Designing a minibinder against a Rhodococcus anti-sigma factor antagonist

The target is an anti-sigma factor antagonist from an unclassified Rhodococcus, and the sequence used may be just one domain of the protein.

Target sequence: MTVSQRIASPHRWSTAATWSVCPAPSDVVVEQWFGAEFSALPIGSDVIQIRVRGEIDIRNAHALRDFAARHLETSRIVLDLSDVDFFGAAGLRVFEHLETRCEQGGYHWALVGSRPVHRLFRVLGATIPVVAHPSLDNALATLGLDRAS

The binder, a 79-residue miniprotein, starts as: SSEELAEEVLSIMKEYKSEGKLSGPAIYESLKNPETREIFKEVIRDFNPELIENPEDYSDEETVNVVKVLVEFKILERQ

This is the structural model for those sequences.
């Protein structure tokens, strides 16, 4: 067993997911936070795909913010929300935080959207200055990953 | 406006739950009740029918998701 058991968990409702890092390759990080799973998957040498599954809401959006931000100083990030089941208003703080970090530090990030993400924009009428790309490949292109020639 | 709709949704939730507090989990739990969902469909349709893009998506599922977004927005209230 690894030392990942110190990940904050809602002990009363955690079914055991909080004491395991998923048995992934050694360079993949996985965290579980009440109703959601975050994965950090390297793409090439300097991009991290942060994949989110489950629900993002007031319970765990702060954790997603921190999980994503940890990689900004050393990598470009794709926040991949293509597989979320729900994306609530709490998730807007993740976008705002990443945007602020990019403006202040020159970091780069891109977003892959999904129906739950588009619903959030529609319901709130919010203007988020981030393009919600339809696919990982589209998002990677904006980070310049495919600029080999 | 989304703020006006969120206030109406929360007002109806208070009446139904007899709760004096806003609580995301309690509101989400009440949304499991089909009759409660039908009431929220009426509220959403009366205030902003465009939030339901597809007649099929004016379903119980879309209603739940719209209500969850509005409730979380009100709870979070940005300063």
């Amino acid at each position: 067993m690894t030392v990942s058991q110190r990940i904050a968990s809602p002990h009363r409702w955690s079914t055991a997911a909080t004491w395991s890092v998923c048995p992934a390759p050694s360079d993949v990080v996985v965290e579980q936070w009440f109703g959601a799973e975050f994965s950090a998957l390297p793409i090439g040498s300097d991009v991290i795909q942060i994949r989110v599954r489950g629900e993002i809401d007031i319970r765990n959006a702060h954790a997603l913010r921190d999980f994503a931000a940890r990689h900004l100083e050393t990598s470009r990030i794709v926040l991949d929300l293509s597989d979320v089941d729900f994306f609530g208003a709490a998730g807007l703080r993740v976008f705002e935080h990443l945007e602020t970090r990019c403006e202040q530090g020159g970091y780069h990030w891109a977003l892959v959207g999904s129906r739950p993400v588009h619903r959030l924009f529609r319901v709130l009428g919010a203007t988020i200055p981030v393009v919600a790309h339809p696919s990982l490949d589209n998002a990677l292109a904006t980070l310049g990953l495919d600029r080999a020639s | 406006s989304s703020e006006e709709l969120a206030e109406e949704v929360l007002s109806i939730m208070k009446e139904y739950k007899s709760e004096g507090k806003l609580s995301g989990p309690a509101i989400y739990e009440s949304l499991k009740n089909p009759e409660t969902r039908e009431i929220f469909k009426e509220v959403i349709r009366d205030f902003n029918p465009e939030l339901i893009e597809n007649p099929e998506d004016y379903s119980d599922e879309e209603t739940v998701n719209v209500v969850k977004v509005l409730v979380e927005f009100k709870i979070l209230e940005r300063q």

The site spans loops and helices of the target. The loops contribute Glu55, Asp57, Ile58, Arg59 and the stretch from Asp85 to Gly88. The helices contribute Ala89, Ala90, the nonpolar Leu120, Val123 and Leu124, and a basic cluster of Arg115, Arg119 and Arg122. The starting binder meets this surface mostly with its fourth helix, from Glu62 to Leu76.

All structures and binding outcomes here are model predictions, and experiments might show something different. Each candidate is made from, and compared with, the best design so far, called the parent.

1. The binder receives isoleucine in place of Glu53, tyrosine in place of Val66, tyrosine in place of Phe73 and tryptophan in place of Leu76. The modelled interface deteriorates sharply. In the parent, loop residue Glu53 lies against target Arg122, while the other three, all on the fourth helix, cover nonpolar ground: Val66 on target Val123, Phe73 on Ala89 and Leu124, and Leu76 on Ile58, Ala89 and Ala90. Enlarging all three may crowd that face, but the candidate has no reliable placement on the target and no single substitution can be blamed.

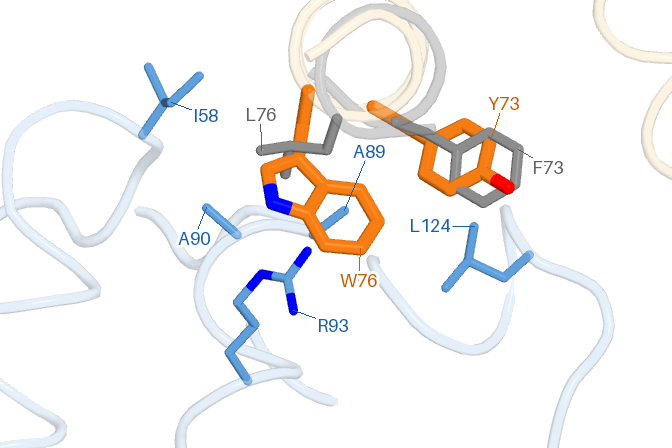
Tryptophan in place of binder Leu76 and tyrosine in place of Phe73 near target Ile58, Ala89, Ala90 and Leu124, with old side chains gray, new ones orange and target residues blue. Here and below, any dashes link polar atoms that lie close in one sampled model; the text goes by what most predictions agree on, which may be fewer bonds.

2. With glutamine in place of Leu51 and proline in place of Glu72, the modelled interface deteriorates greatly. Leu51, in a binder loop, rests on target Arg122 and Val123 and hydrogen-bonds to Arg122 through its backbone. Glu72, on the fourth helix, lies against target Asp57 and Ile58 and hydrogen-bonds to the Ile58 backbone. Proline cannot make that side-chain bond and tends to disrupt helices, while glutamine is more polar than leucine. Either could explain why no dependable binding arrangement emerges.

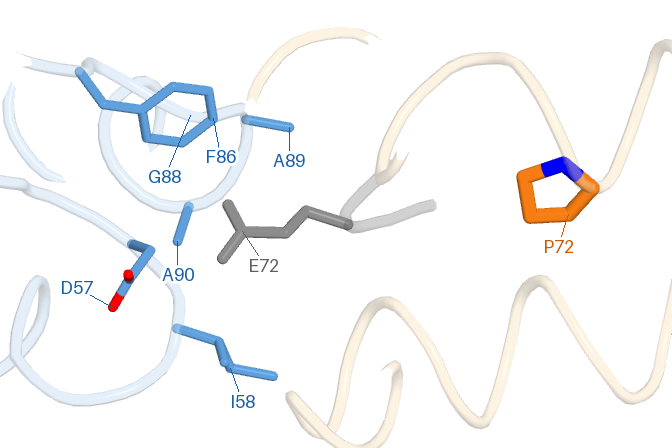
Proline in place of binder Glu72, overlaid on the parent's pose near target Asp57, Ile58 and Phe86.

3. This candidate has leucine in place of Ser2, tryptophan in place of Asp57, aspartate in place of Glu62 and phenylalanine in place of Glu72. The modelled interface deteriorates by a wide margin. In the parent, Ser2 on the first helix hydrogen-bonds to the backbone of target Val123, the binder's loop residue Asp57 pairs with target Arg115, and Glu62 forms salt bridges with Arg115, Arg119 and Arg122. Only position 62 keeps its polar group. The combined loss is a plausible cause, though the new complex is too uncertain to inspect.

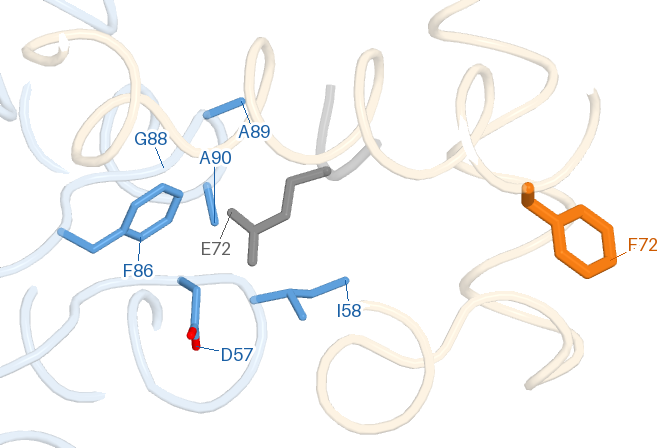
Phenylalanine in place of binder Glu72, superimposed on the parent's pose beside target Asp57, Ile58 and Phe86.

4. Aspartate in place of Glu62 is paired with tryptophan in place of Glu72. The modelled interface deteriorates severely. Aspartate keeps the charge facing the target's arginines but shortens its reach. Tryptophan puts a bulky ring where a carboxylate accepted a hydrogen bond from the target backbone. That is the more drastic change, but the two are not separated, and the model cannot settle on a pose.

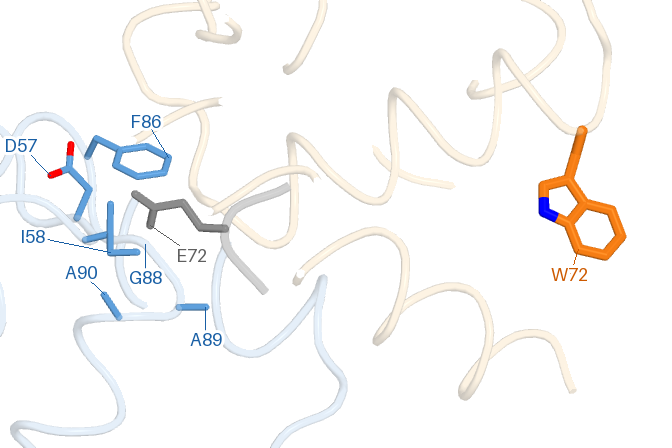
Tryptophan in place of binder Glu72, set onto the parent's pose near target Ile58, Gly88 and Ala89.

5. The only substitution is tryptophan in place of Leu51, and the modelled interface deteriorates. Leucine's fit against target Arg122 and Val123 gives way to an uncertain placement of the binder. A backbone hydrogen bond is possible for either residue, so the larger ring may be keeping the loop from sitting where that bond can form.

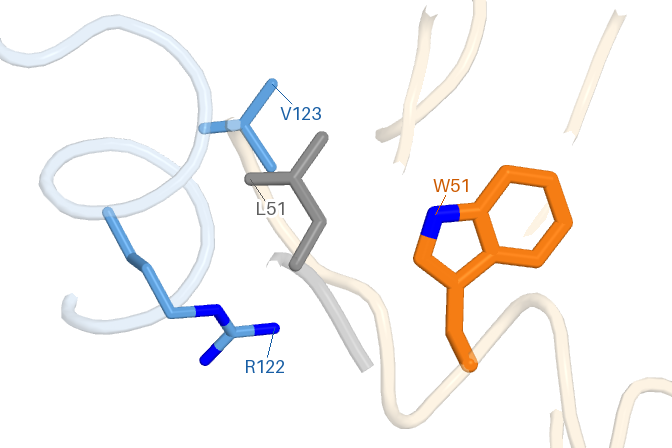
Tryptophan in place of binder Leu51, overlaid on the parent's pose with target Arg122 and Val123.

6. With leucine in place of Lys68, on the fourth helix, the modelled interface improves. Lysine lay against target Phe86 and formed a salt bridge with Glu55. Leucine keeps only the Phe86 contact, for which a nonpolar side chain is well suited. Binder Lys14 now pairs with target Glu55 and Asp57, although it also comes near the like-charged Arg59. The lost salt bridge thus appears to be replaceable. This candidate becomes the parent.

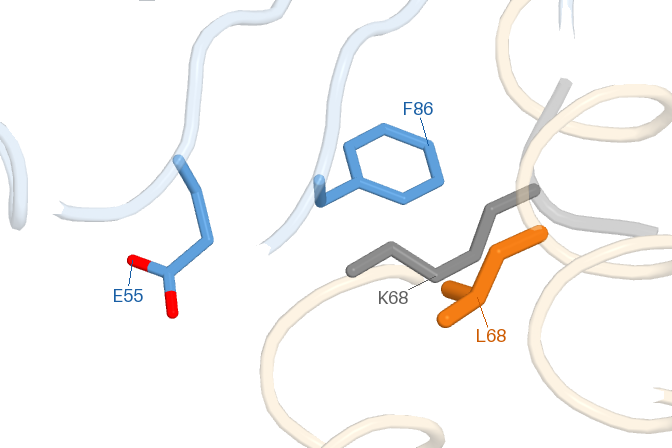
Leucine in place of binder Lys68, with target Glu55 and Phe86.

7. Tyrosine in place of Phe73, on its own, leaves the modelled interface essentially unchanged. Both rings sit against target Ala89 and Leu124, and the added hydroxyl finds no new partner on the target. The substitution is not kept.

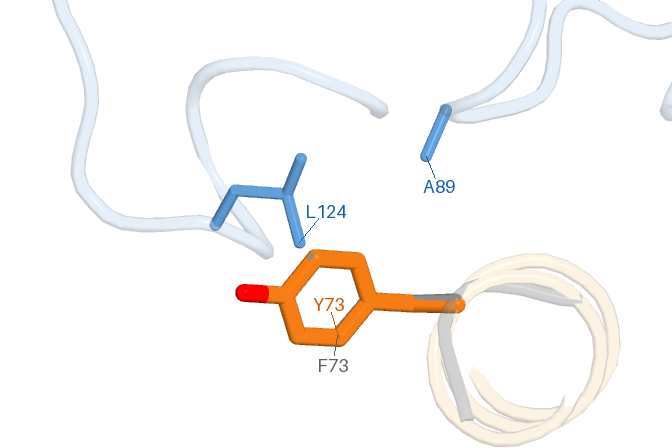
Tyrosine in place of binder Phe73, with target Ala89 and Leu124.

8. Lysine in place of Ser23 is combined with tyrosine in place of Phe73. The modelled interface improves greatly. Ser23, in a loop, had no lasting contact with the target, whereas the longer, positive lysine reaches the acidic target Asp85. Tyr73 stays on Ala89 and Leu124. The binder shifts, bringing Pro25 and Ala26 of its second helix onto target Glu55 and Arg59, while binder Leu10 leaves target Asp57 and Lys14 leaves Glu55. Since tyrosine alone made little difference, Lys23 is the likely driver, though the two may cooperate. Both pass into the new parent.

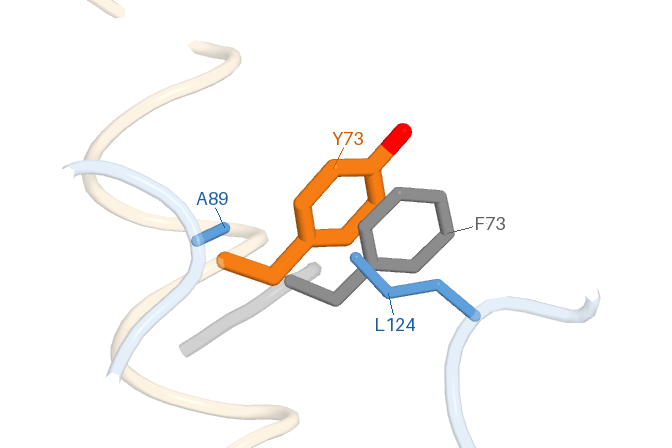
Tyrosine in place of binder Phe73 in this candidate, beside target Ala89 and Leu124.

9. The binder takes asparagine in place of Lys23, glycine in place of Ala26, tyrosine in place of Glu62 and lysine in place of Glu72. A large deterioration of the modelled interface follows. Lys23 and Ala26 had touched target Asp85 and Arg59, and Glu62 had paired with the arginine cluster. Glu72, in the parent's shifted pose, hydrogen-bonds to the backbone of target Ala89 and Ala90. Backbone NH groups suit a carboxylate, and lysine cannot accept their hydrogen bonds. With so much altered and no credible pose, the damage cannot be apportioned.

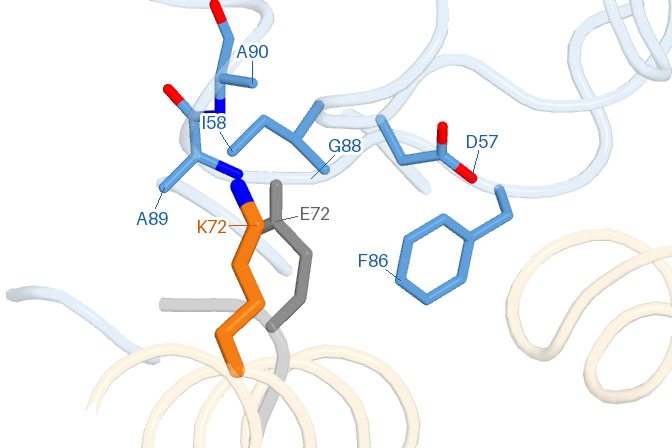
Lysine in place of binder Glu72, superimposed on the parent's pose near target Gly88, Ala89 and Ala90.

10. The modelled interface, given glutamate in place of Leu51 and lysine in place of Tyr73, deteriorates. Although target Arg122 might seem a natural partner, Glu51 makes no sustained contact, giving up leucine's backbone bond to Arg122 and its contact with Val123. Lys73 still lies on target Ala89 and Leu124, but brings a charge to a nonpolar patch. The binder moves, and its Glu53 comes off Arg122. New contacts, from binder Lys23 to target Asp85 (now a salt bridge), Ile27 to Phe86 and Ile75 to Ile58, apparently do not compensate.

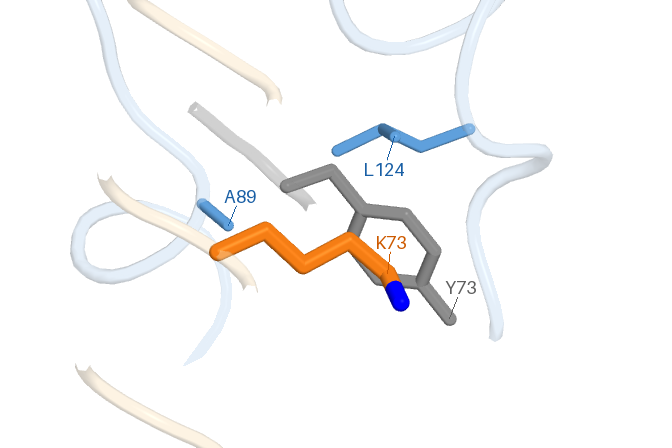
Lysine in place of binder Tyr73, with target Ala89 and Leu124.

11. Serine in place of Val66 is tried alone. The modelled interface deteriorates. From the fourth helix, valine fills the space against target Arg119 and Val123, which serine only grazes. Binder Glu62 gains some contact with Arg119, but the position seems to need more nonpolar bulk than serine offers.

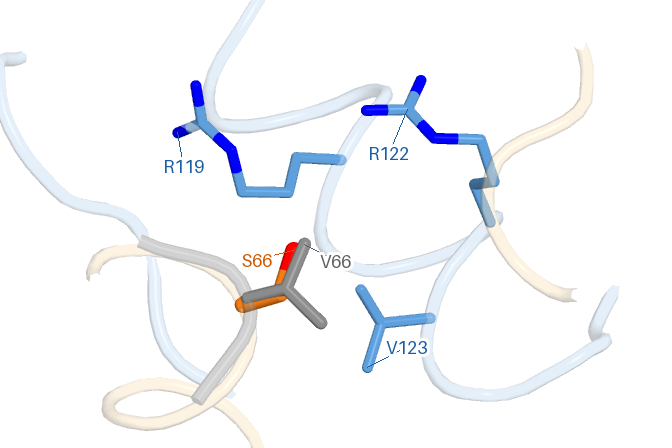
Serine in place of binder Val66, with target Arg119, Arg122 and Val123.

12. With lysine in place of Ala26, the modelled interface deteriorates steeply. Alanine sat against target Arg59, where a long, positive side chain would probably meet both crowding and repulsion. Lys26 ends up with no stable contact, and the binder is displaced. Its Ile75 reaches target Ile58, but Lys23 leaves Asp85, Pro25 leaves Glu55, and even Leu51 loses its backbone bond to Arg122.

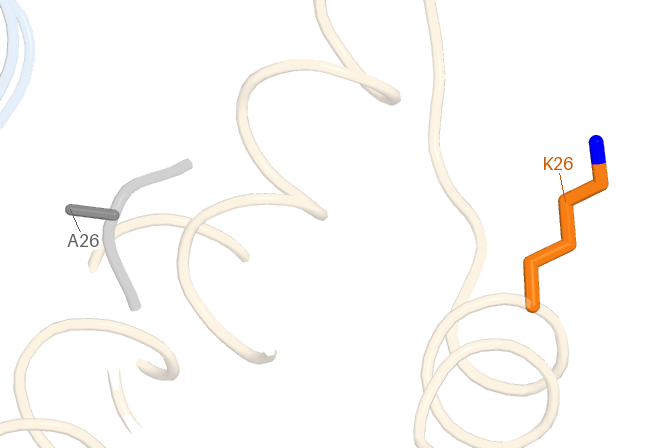
Lysine in place of binder Ala26, with the parent overlaid on the new pose and no target residue near enough to draw.

13. This candidate carries serine in place of Pro25, glycine in place of Ser59, glycine in place of Asn65 and glutamine in place of Glu77. The modelled interface improves. Where proline merely touched target Glu55, the backbones of binder Ser25 and Gly24 now hydrogen-bond to it. Serine has the backbone NH that proline lacks, which may account for this. Binder Ile27 also gains target Phe86, and Tyr58 gains Arg115. On the fourth helix, Asn65 had rested on target Arg119, while glycine only brushes Arg119 and Phe86. Binder positions 59 and 77 make no persistent contact before or after. No substitution is isolated, and all four enter the new parent.

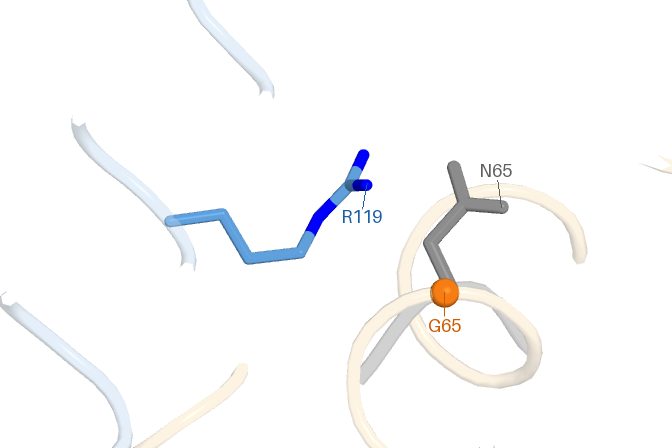
Glycine in place of binder Asn65, with target Arg119.

14. The fourth helix receives lysine in place of Glu62, proline in place of Leu68, aspartate in place of Leu70 and isoleucine in place of Glu72. The modelled interface deteriorates drastically. Each substitution is a plausible liability. Lysine presents a positive charge to the target's arginines, proline interrupts the helix where it meets target Phe86, aspartate puts a charge against Val123, and isoleucine cannot hydrogen-bond to the Ala89 and Ala90 backbone. No trustworthy complex is available to tell these effects apart.

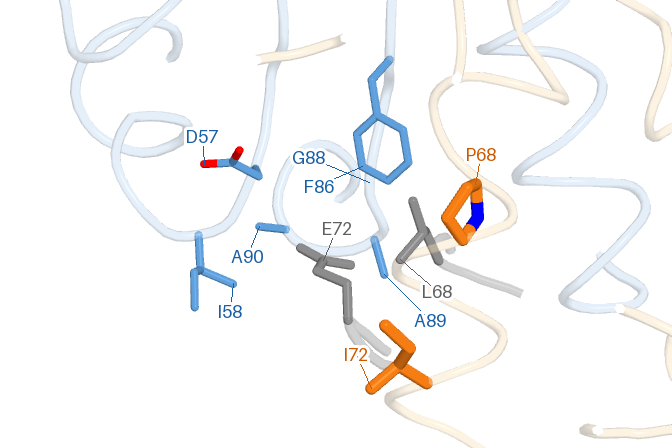
Isoleucine in place of binder Glu72 and proline in place of Leu68, set onto the parent's pose near target Ile58, Phe86, Ala89 and Ala90.

15. Phenylalanine in place of Leu22 comes with serine in place of Ile27, and the modelled interface deteriorates heavily. Loop position 22 is marginal either way, with leucine skimming target Glu55 and phenylalanine skimming Asp85 and Phe86. On the second helix, serine loses isoleucine's contact with target Phe86, a likely cost. Binder Leu51 and Glu53 also let go of target Arg122, a loss the local contacts do not explain.

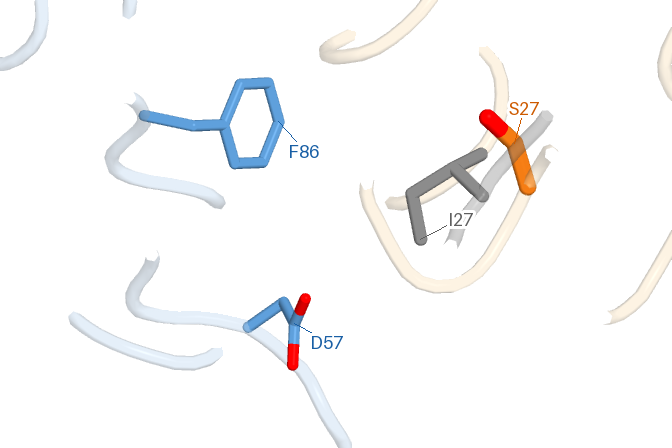
Serine in place of binder Ile27, with target Asp57 and Phe86.

16. With aspartate in place of Glu62 and methionine in place of Leu76, the modelled interface stays about the same. Aspartate keeps the salt bridges to target Arg115, Arg119 and Arg122, which casts more suspicion on the other substitutions in candidates 3 and 4, although their parent differed. Methionine covers target Ile58, Ala89 and Ala90 as leucine did, and also reaches Arg93. Binder Lys23 gains target Phe86 and Glu72 gains Asp57, but Val69 loses Leu120, and Glu72 loses its packing on Ala89 and its bond to Ala90. These changes seem to cancel, and the parent stays.

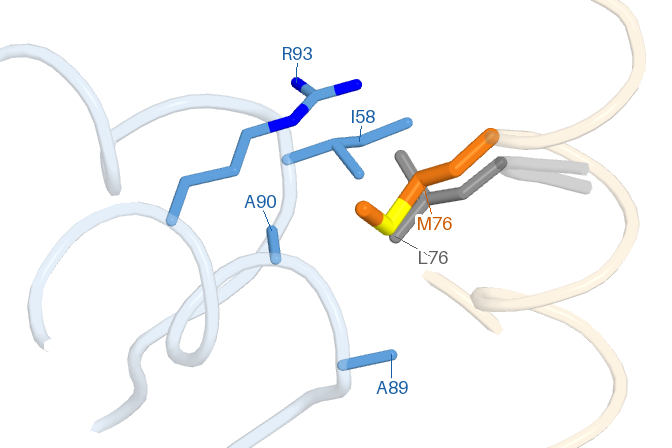
Methionine in place of binder Leu76, with target Ile58, Ala89, Ala90 and Arg93.

The best design overall is candidate 13, with a confidently predicted interface that is greatly improved over the start. It carries Leu68 from candidate 6, Lys23 and Tyr73 from candidate 8, and its own Ser25, Gly59, Gly65 and Gln77.

Final sequence: SSEELAEEVLSIMKEYKSEGKLKGSAIYESLKNPETREIFKEVIRDFNPELIENPEDYGDEETVGVVLVLVEYKILQRQ

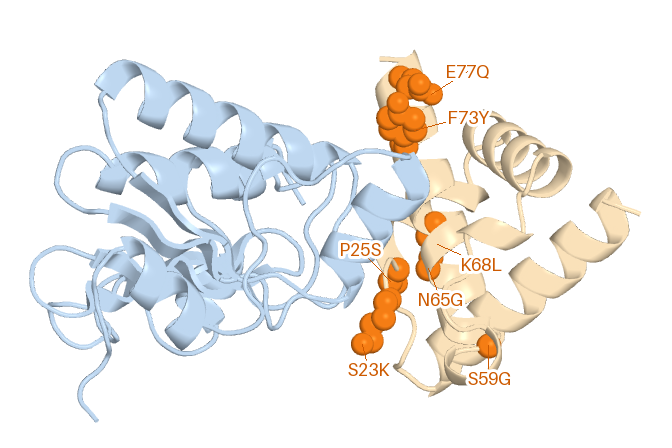
The whole final complex, with the target pale blue, the binder pale orange and side chains that differ from the start as orange spheres.

Against this target, the predictions favor a helix with a nonpolar face and an acidic residue toward either end. On that face, binder Val66 and Leu70 cover target Val123, Leu68 meets Phe86, and Val69 spans Phe86, Leu120 and Val123. Position 73 takes phenylalanine or tyrosine against Ala89 and Leu124, and position 76 takes leucine, or apparently methionine, against Ile58, Ala89 and Ala90. Glutamate or aspartate at 62 pairs with the arginine cluster, while Glu72 accepts hydrogen bonds from the Ala89 and Ala90 backbone. Every candidate replacing Glu72 fares much worse, though always with other substitutions present.

On one flank, the predictions favor Lys23 for a salt bridge with target Asp85, a backbone at 24 and 25 free to bond to Glu55, a small Ala26 beside Arg59 and a nonpolar Ile27 on Phe86. On the other, they favor keeping Leu51 and Glu53 at target Arg122, with Tyr58 on Arg115. The clearest things to avoid, each tested alone, are lysine at binder position 26, tryptophan at 51 and serine at 66. Combined substitutions also argue, less directly, against proline within the fourth helix, charges on its nonpolar face and loss of the negative charge at 62.